Mutating a minibinder against the acetolactate synthase small subunit

The target is the acetolactate synthase small subunit.

Target sequence: MSIRRTISVIVLNEHGVLARISGLFAGRGYNIDTLTVAPIPESNFSRLSIVTSGDERVLEQIVKQLHKLIPTYKVIESGEFVEKEMALVKIPLGENFAGLEAILKSYNGIVTNTNENYIVVMVADDASRIESFLKSIKKFNPVDVVRGGSVIMDI

Starting binder sequence: SNALSKVLPVTIRREGGKLFLFISVVDLITGEEEVLLDKEYPESQQDEMYEKIFEYAGEFMEWVRNN

Structure prediction before any mutation:
């Protein structure tokens, strides 16, 4: 059975650092589900947060190799993480928006822009709730959907 | 610097023997998003996709260092 893990690597903001990390992931038969890069304030470091799934033995080897190859960096193994995704949806202006406001309120969504032909709505939530939101608004015939990748933080 | 409010989220969705890669830059203060890549890969090209992910990540980190 696949195990889902978050690996957090703190790395210097320097050219070529990620090439070494990339080599550890290539050809190893596990999945990266999400990856987030975020600068760490008041430092020369960024946090690389990877949610991965696969065989536990493979994951253990990758973590072991990370510790060996990046001795000046920090590796954090965590089973707990927060993951959020954003979506933008373009909906044509039409005759009936019944229920759209209620759906937006249920997902803490907002109308960001309008013009004479379209409205654009935004939702930020867990990936599963984004999926549910997109299903709930299909009746409004959205013409375009843009999903942001997840932002991830270990806790 | 504005770079400190920016993050680079990457999402990979696996469906029907295909990989759907989405990469963007999100400003955590404003909520604005710039899509950098939205691309489909056959599952056989997973390693090539991973190389692209780390390429975008490295470019983002270099941008953060310079801004």
């Amino acid at each position: 059975m696949s195990i889902r893990r978050t690996i957090s690597v703190i790395v210097l903001n320097e050219h070529g650092v990620l090439a070494r990390i990339s080599g550890l992931f290539a050809g190893r038969g596990y999945n990266i589900d999400t990856l987030t890069v975020a600068p760490i304030p008041e430092s020369n470091f960024s946090r690389l947060s990877i949610v991965t799934s696969g065989d536990e033995r493979v994951l253990e080897q990758i973590v072991k190799q990370l510790h060996k190859l990046i001795p000046t960096y920090k590796v954090i193994e965590s089973g707990e993480f927060v993951e959020k995704e954003m979506a933008l949806v373009k909906i044509p202006l039409g005759e009936n928006f019944a229920g759209l406001e209620a759906i937006l309120k249920s997902y803490n969504g907002i109308v960001t822009n309008t013009n004479e032909n379209y409205i654009v709505v935004m939702v930020a939530d867990d990936a599963s709730r984004i999926e549910s939101f997109l299903k709930s608004i299909k009746k409004f015939n959205p013409v375009d959907v843009v999903r942001g990748g997840s932002v991830i933080m270990d806790i | 610097s504005n770079a400190l409010s920016k993050v680079l989220p990457v999402t990979i969705r696996r469906e029907g023997g295909k990989l759907f890669l989405f990469i963007s830059v999100v400003d955590l203060i404003t909520g604005e998003e710039e899509v950098l890549l939205d691309k489909e890969y056959p599952e056989s090209q997973q390693d090539e996709m991973y190389e692209k992910i780390f390429e975008y990540a490295g470019e983002f980190m270099e941008w953060v260092r310079n801004n």

All structures and binding effects described here come from computation, not from measurement.

Predicted engagement of the target by the K6->L, F60->I mutant falls sharply against the starting design, our first reference. Binder K6 only grazes the target, whereas binder F60 rests on target V37 and P39. Branched isoleucine may cover that nonpolar patch less well than a broad ring, but the mutant has no reliable pose to inspect.

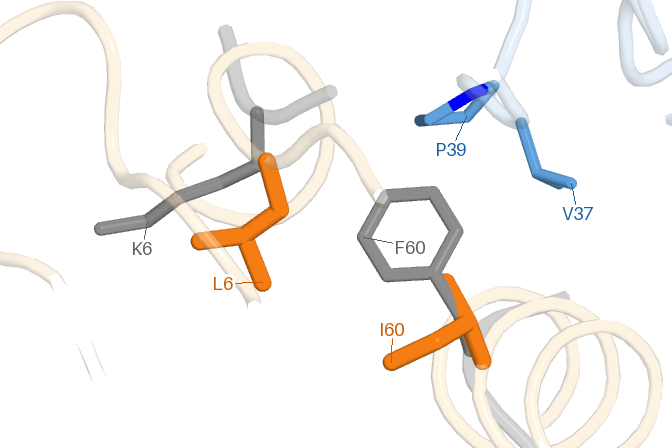
K6->L and F60->I beside target V37 and P39, with old side chains gray, new ones orange and target residues blue. Only one of the repeated predictions is pictured each time, with dashes for its possible hydrogen bonds; the description keeps to bonds found in a majority of the models.

After I53->W and F54->H, the binder shows a large predicted loss in affinity. In the reference helix, I53 touches target L35, and F54 nestles among target L18, I21, S22, I32 and L35. The mutant cannot be placed confidently. Polar histidine may suit this greasy pocket poorly, or tryptophan may crowd it.

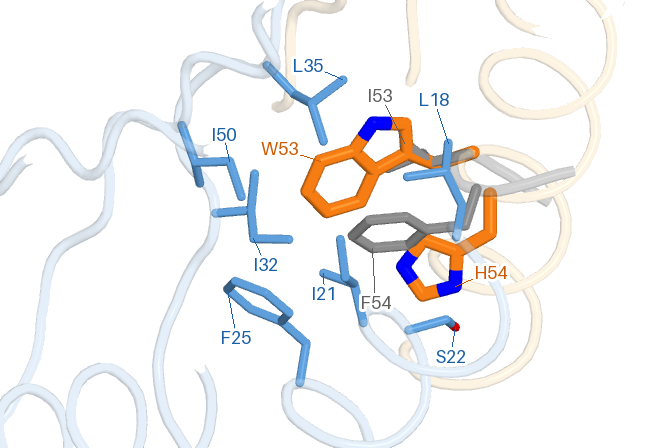
I53->W and F54->H, laid onto the reference pose, with target L18, F25, I32 and L35.

Modelling L8->F with M61->Y suggests much poorer binding. Binder L8 pairs its backbone with target V37, and binder M61 fits among target V11, N13, L18 and V37. No dependable complex emerges. Two rigid rings might overfill this shared space, though either could be responsible alone.

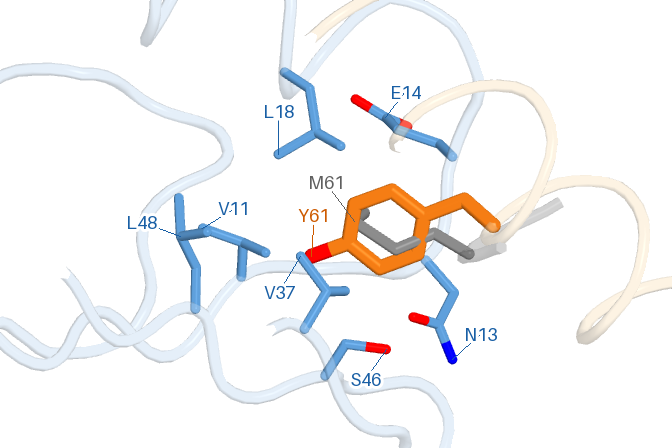
M61->Y with target V11, N13, L18 and V37.

With S24->G and F60->L, predicted binding suffers badly, and the pose is again uncertain. Binder S24 has no steady target contact, but glycine could loosen its strand. Alternatively, target V37 and P39 may again miss the F60 ring.

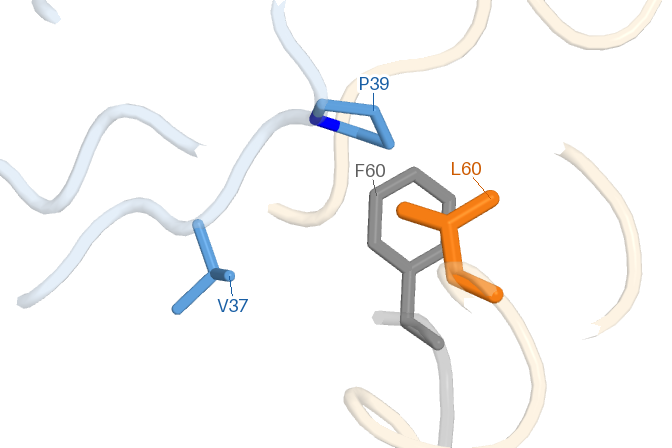
F60->L beside target V37 and P39.

For binding, L4->D with I12->V is predicted to be beneficial. Binder loop residue 4 shifts from target P39 to P41, close to the like charge of target E42. Strand residue 12 stops touching target I32 but keeps its backbone hydrogen bond to target D33. These contacts do not readily explain the gain. The mutant becomes the reference.

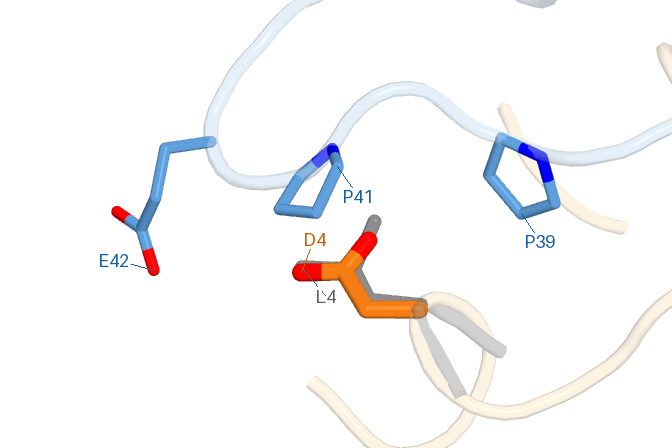
L4->D with target P39, P41 and E42.

The V7->R, Y50->R mutant is expected to bind about as tightly as the reference, which stays. Binder R7 lies against target A38, as valine did. Helix residue 50 trades hydrogen bonds to the backbone of target Y30 and I32 for bonds to that of target R28 and Y30, perhaps an even exchange.

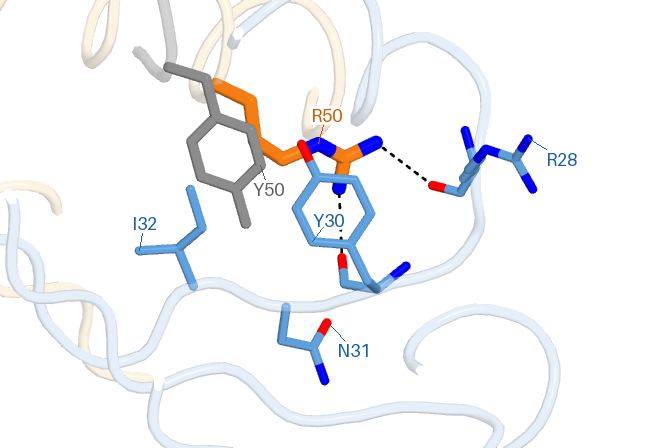
Y50->R with target R28, Y30, N31 and I32.

Computed engagement by the V12->N, E33->W mutant is essentially unchanged, so neither mutation is kept. Binder N12 adds a hydrogen bond to the target I32 backbone, and W33, on the third strand, leans on target L88. Losses elsewhere may offset these additions, notably the salt bridge from binder R14 to target D33.

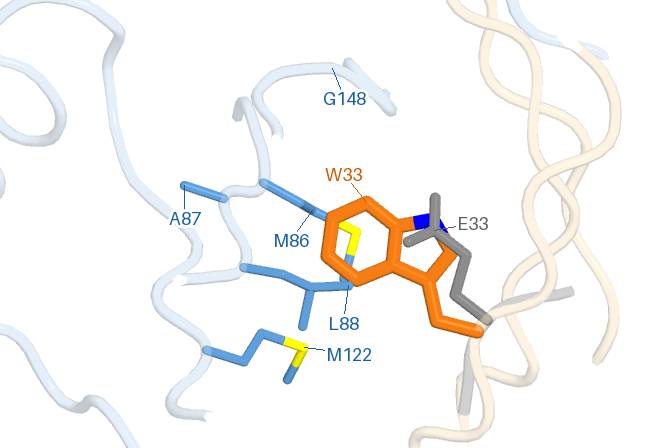
E33->W with target M86, L88 and M122.

After V10->K and R14->E, predicted affinity drops steeply, and no trustworthy pose remains. In the reference, V10 meets target L35 through both backbone and side chain, while R14 pairs with the acidic target D33. Lysine would bring charge into a nonpolar contact, and glutamate would turn attraction into repulsion. Either could unseat the binder's first strand.

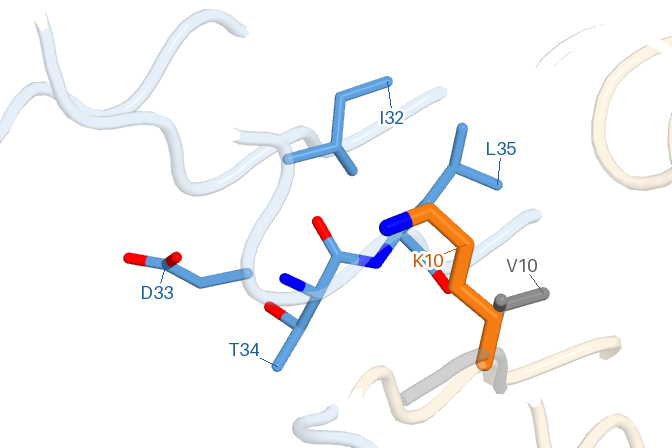
V10->K, laid onto the reference pose, with target I32, D33, T34 and L35.

Modelling F60->L with E62->S suggests far poorer binding. Binder S62 gains a hydrogen bond to target H15, but L60 reaches only target V37, giving up target P39. Every mutant lacking F60 has fared badly, which implicates the ring, although each carried another mutation.

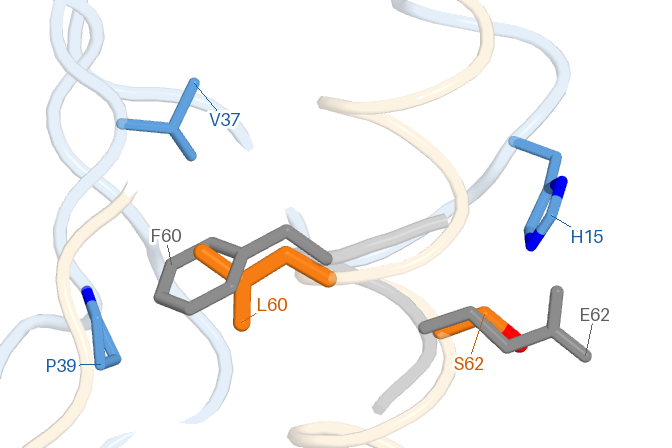
F60->L and E62->S with target H15, V37 and P39.

With G58->A and R65->A, predicted binding is about the same, and the reference stands. Helix residue 58 only brushes target L18 in either form. Shortening binder R65 removes most of its contact with target N13, which therefore seems to contribute little.

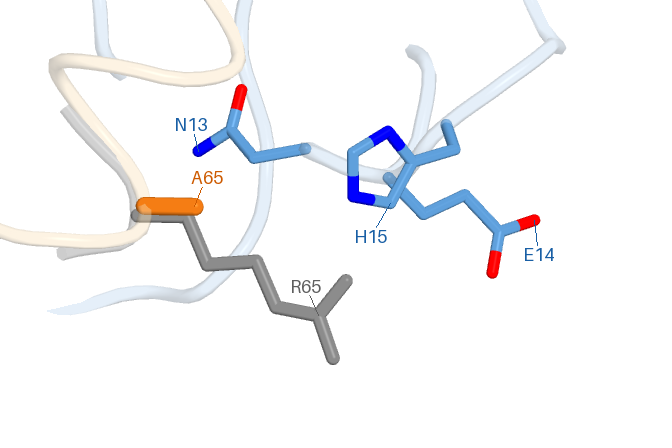
R65->A with target N13, E14 and H15.

Q46->R with Y50->N is predicted to benefit binding. Binder Q46 scarcely reached the target, whereas the longer arginine lies along target G29, Y30 and N31, hydrogen bonding to the Y30 backbone and to N31. Binder N50 loses tyrosine's hydrogen bonds but sits against target Y30 and I32. The smaller residue may make room for arginine one helical turn away. Both pass into the new reference.

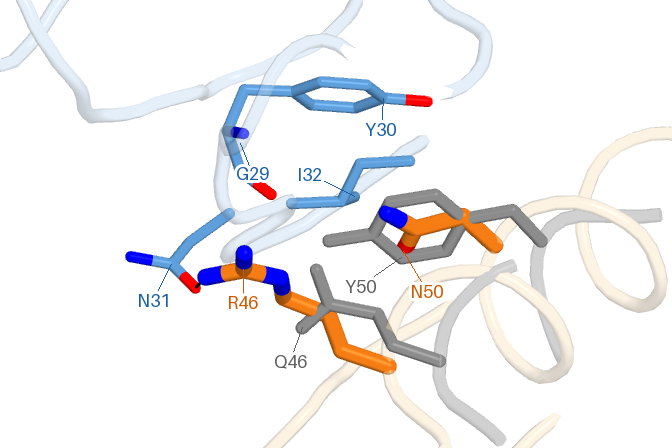
Q46->R and Y50->N with target G29, Y30, N31 and I32.

The R46->Q, F54->L mutant is expected to bind far less tightly than this reference. Glutamine preserves the hydrogen bonds but no longer covers target G29 and Y30. Binder F54 touched target L18, S22, F25, I32, L35 and I50, of which leucine retains only S22. An underfilled pocket is a likely cause, though losing arginine may contribute.

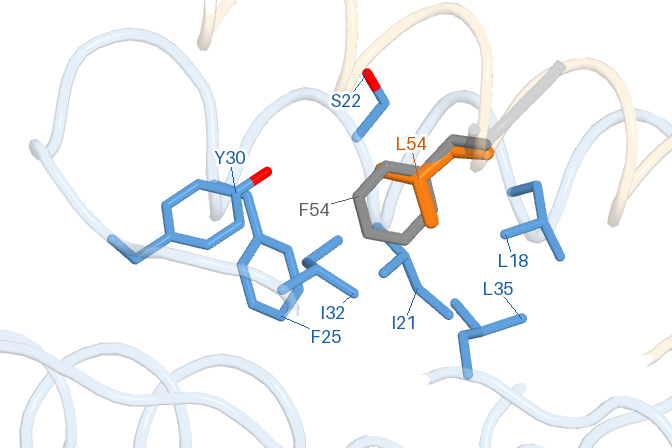
F54->L with target L18, S22, F25, I32 and L35.

Predicted engagement by the V7->G, E62->A mutant wanes. Glycine gives up most of valine's contact with target A38, and neighbouring binder L8 loses its packing against target V37. Since binder E62 only skimmed target H15, a more flexible first strand seems the likelier explanation.

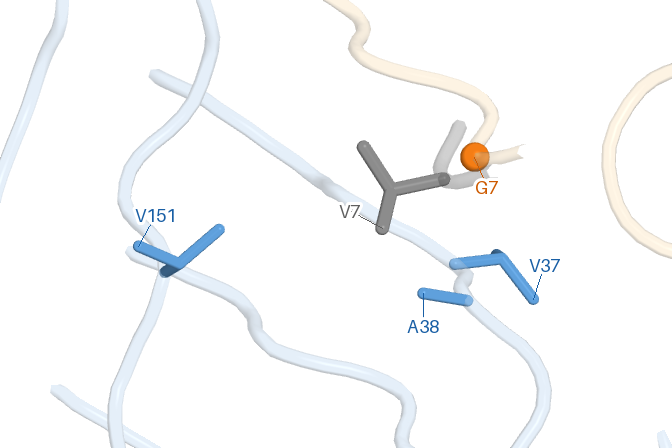
V7->G with target V37, A38 and V151.

After T11->N and V64->Q, computed affinity is on a par with the reference, so neither is adopted. Binder N11 forms new hydrogen bonds with target S150, while binder Q64 keeps contact with target P39 but loses target N13. New hydrogen bonds often gain little, because polar groups must give up water to make them.

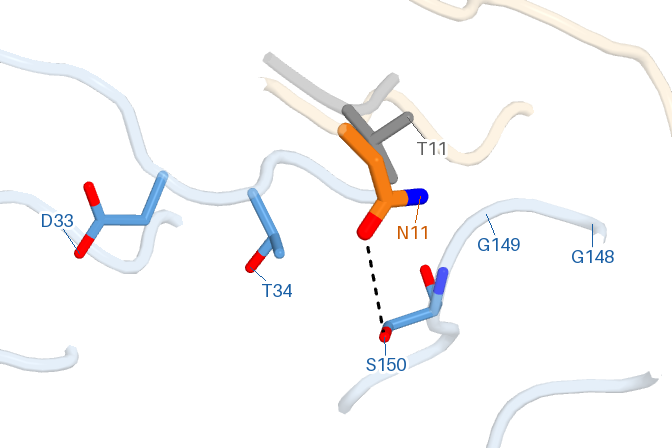
T11->N with target T34, G149 and S150.

Modelling E33->V with A57->W suggests much weaker binding. Binder V33 picks up target L88. The small helix residue A57 hardly touched the target, whereas tryptophan presses on target L18, I21, V37 and L48. Meanwhile binder N50 loses target Y30 and I32, so the added bulk may be levering the helix out of place.

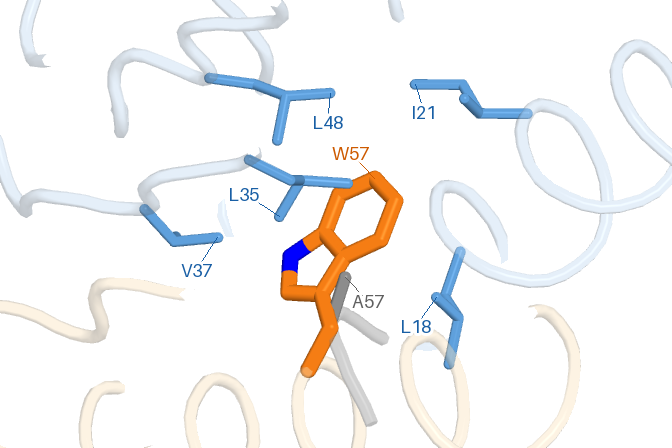
A57->W with target L18, I21, V37 and L48.

With V10->L and R46->F, predicted binding suffers greatly. Binder L10 keeps valine's contacts with target L35. Binder F46 still lies on target Y30 and N31, but its ring cannot supply arginine's hydrogen bonds, and binder N50 loses its packing. The missing bonds plausibly matter, although the larger leucine may also disturb the fit.

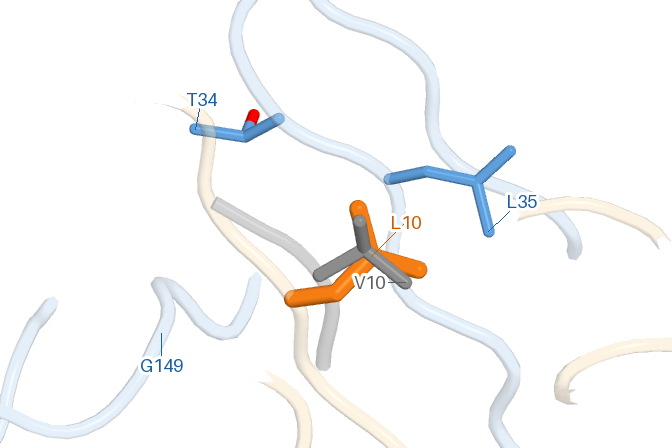
V10->L with target T34, L35 and G149.

For binding, V7->L with A57->L is predicted to be very harmful. Both side chains reach further, L7 to target T36 and L57 to target L18, L35, V37 and L48. Yet binder L8, I53 and F54 lose packing against target V37, L35 and I32, respectively. Bulk at 57 again appears to displace its neighbours.

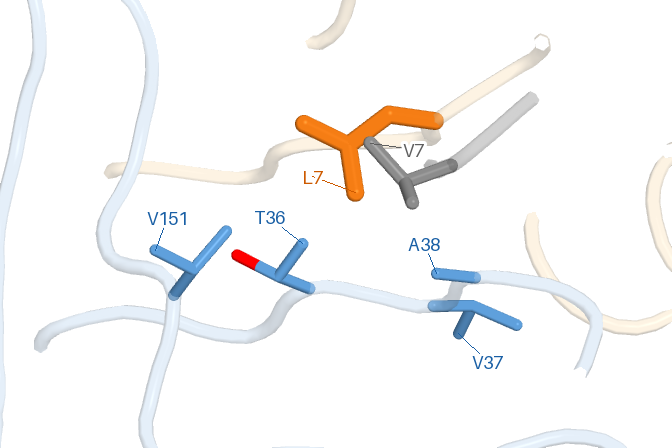
V7->L with target T36, V37 and A38.

The L8->F, M61->V mutant is expected to bind more tightly than the reference, and replaces it. Binder F8 keeps the backbone bond to target V37 and now covers target L35 too. Binder V61 withdraws from target V11 and V37 but retains target N13 and L18. F8 fared badly alongside Y61 in an earlier background, so its ring may need a small partner at 61.

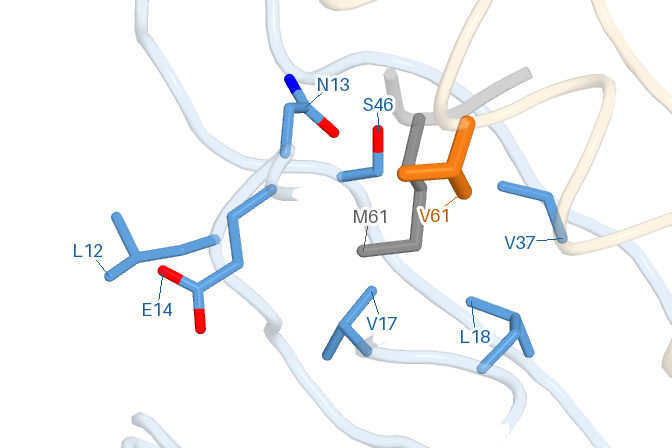
M61->V with target N13, L18 and V37.

Predicted engagement by the K6->R, A57->L mutant falls sharply. Binder residue 6 remains at the fringe of target A38 and P39. Binder A57 already rests on target L18; leucine adds target V37, but binder R46 and I53 lose packing against target Y30 and I32, respectively. Crowding at 57 would again fit.

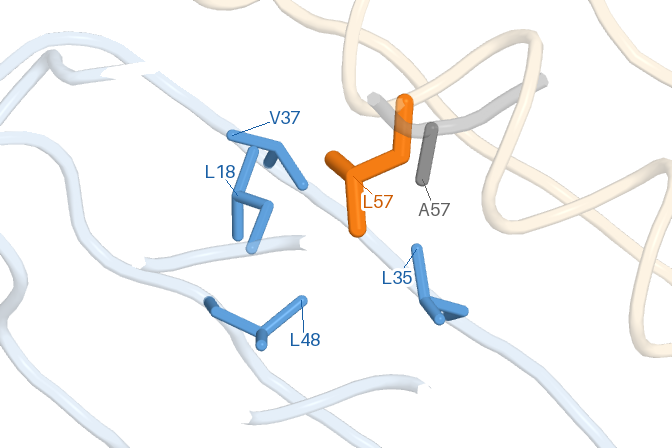
A57->L with target L18, L35, V37 and L48.

The best design overall carries L4->D, L8->F, I12->V, Q46->R, Y50->N and M61->V. It is predicted to bind far better than the start, with a confidently modelled interface.

Final sequence: SNADSKVFPVTVRREGGKLFLFISVVDLITGEEEVLLDKEYPESQRDEMNEKIFEYAGEFVEWVRNN

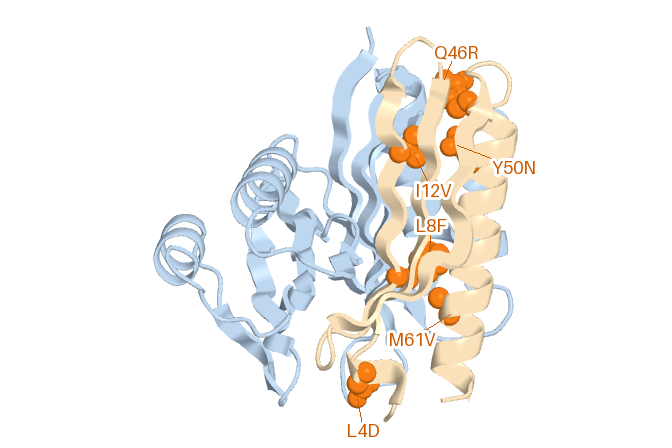
The final complex, with the target pale blue, the binder pale orange and side chains that differ from the start as orange spheres.

The predictions favor a binder whose first strand pairs with the target's, joining the backbones of binder residues 8, 10 and 12 to target V37, L35 and D33. The favored strand has phenylalanine at 8, valines at 10 and 12, and a positive R14 facing target D33, with D4 in the preceding loop. On the helix, the predictions favor aromatic F54 in the pocket around target L18, F25 and L35, aliphatic I53 beside it, F60 across target V37 and P39, and compact side chains at 57 and 61. Near target Y30 and N31, they favor a long hydrogen bond donor, R46, accompanied by N50.

They disfavor enlarging binder A57, replacing the phenylalanine at 54 or 60, combining rings at 8 and 61, and introducing glycine at 7, lysine at 10, glutamate at 14 or phenylalanine at 46. Because the mutations came in pairs, each single-position preference is an inference. Throughout, added contacts are no guarantee of better predicted binding, particularly when they displace existing ones.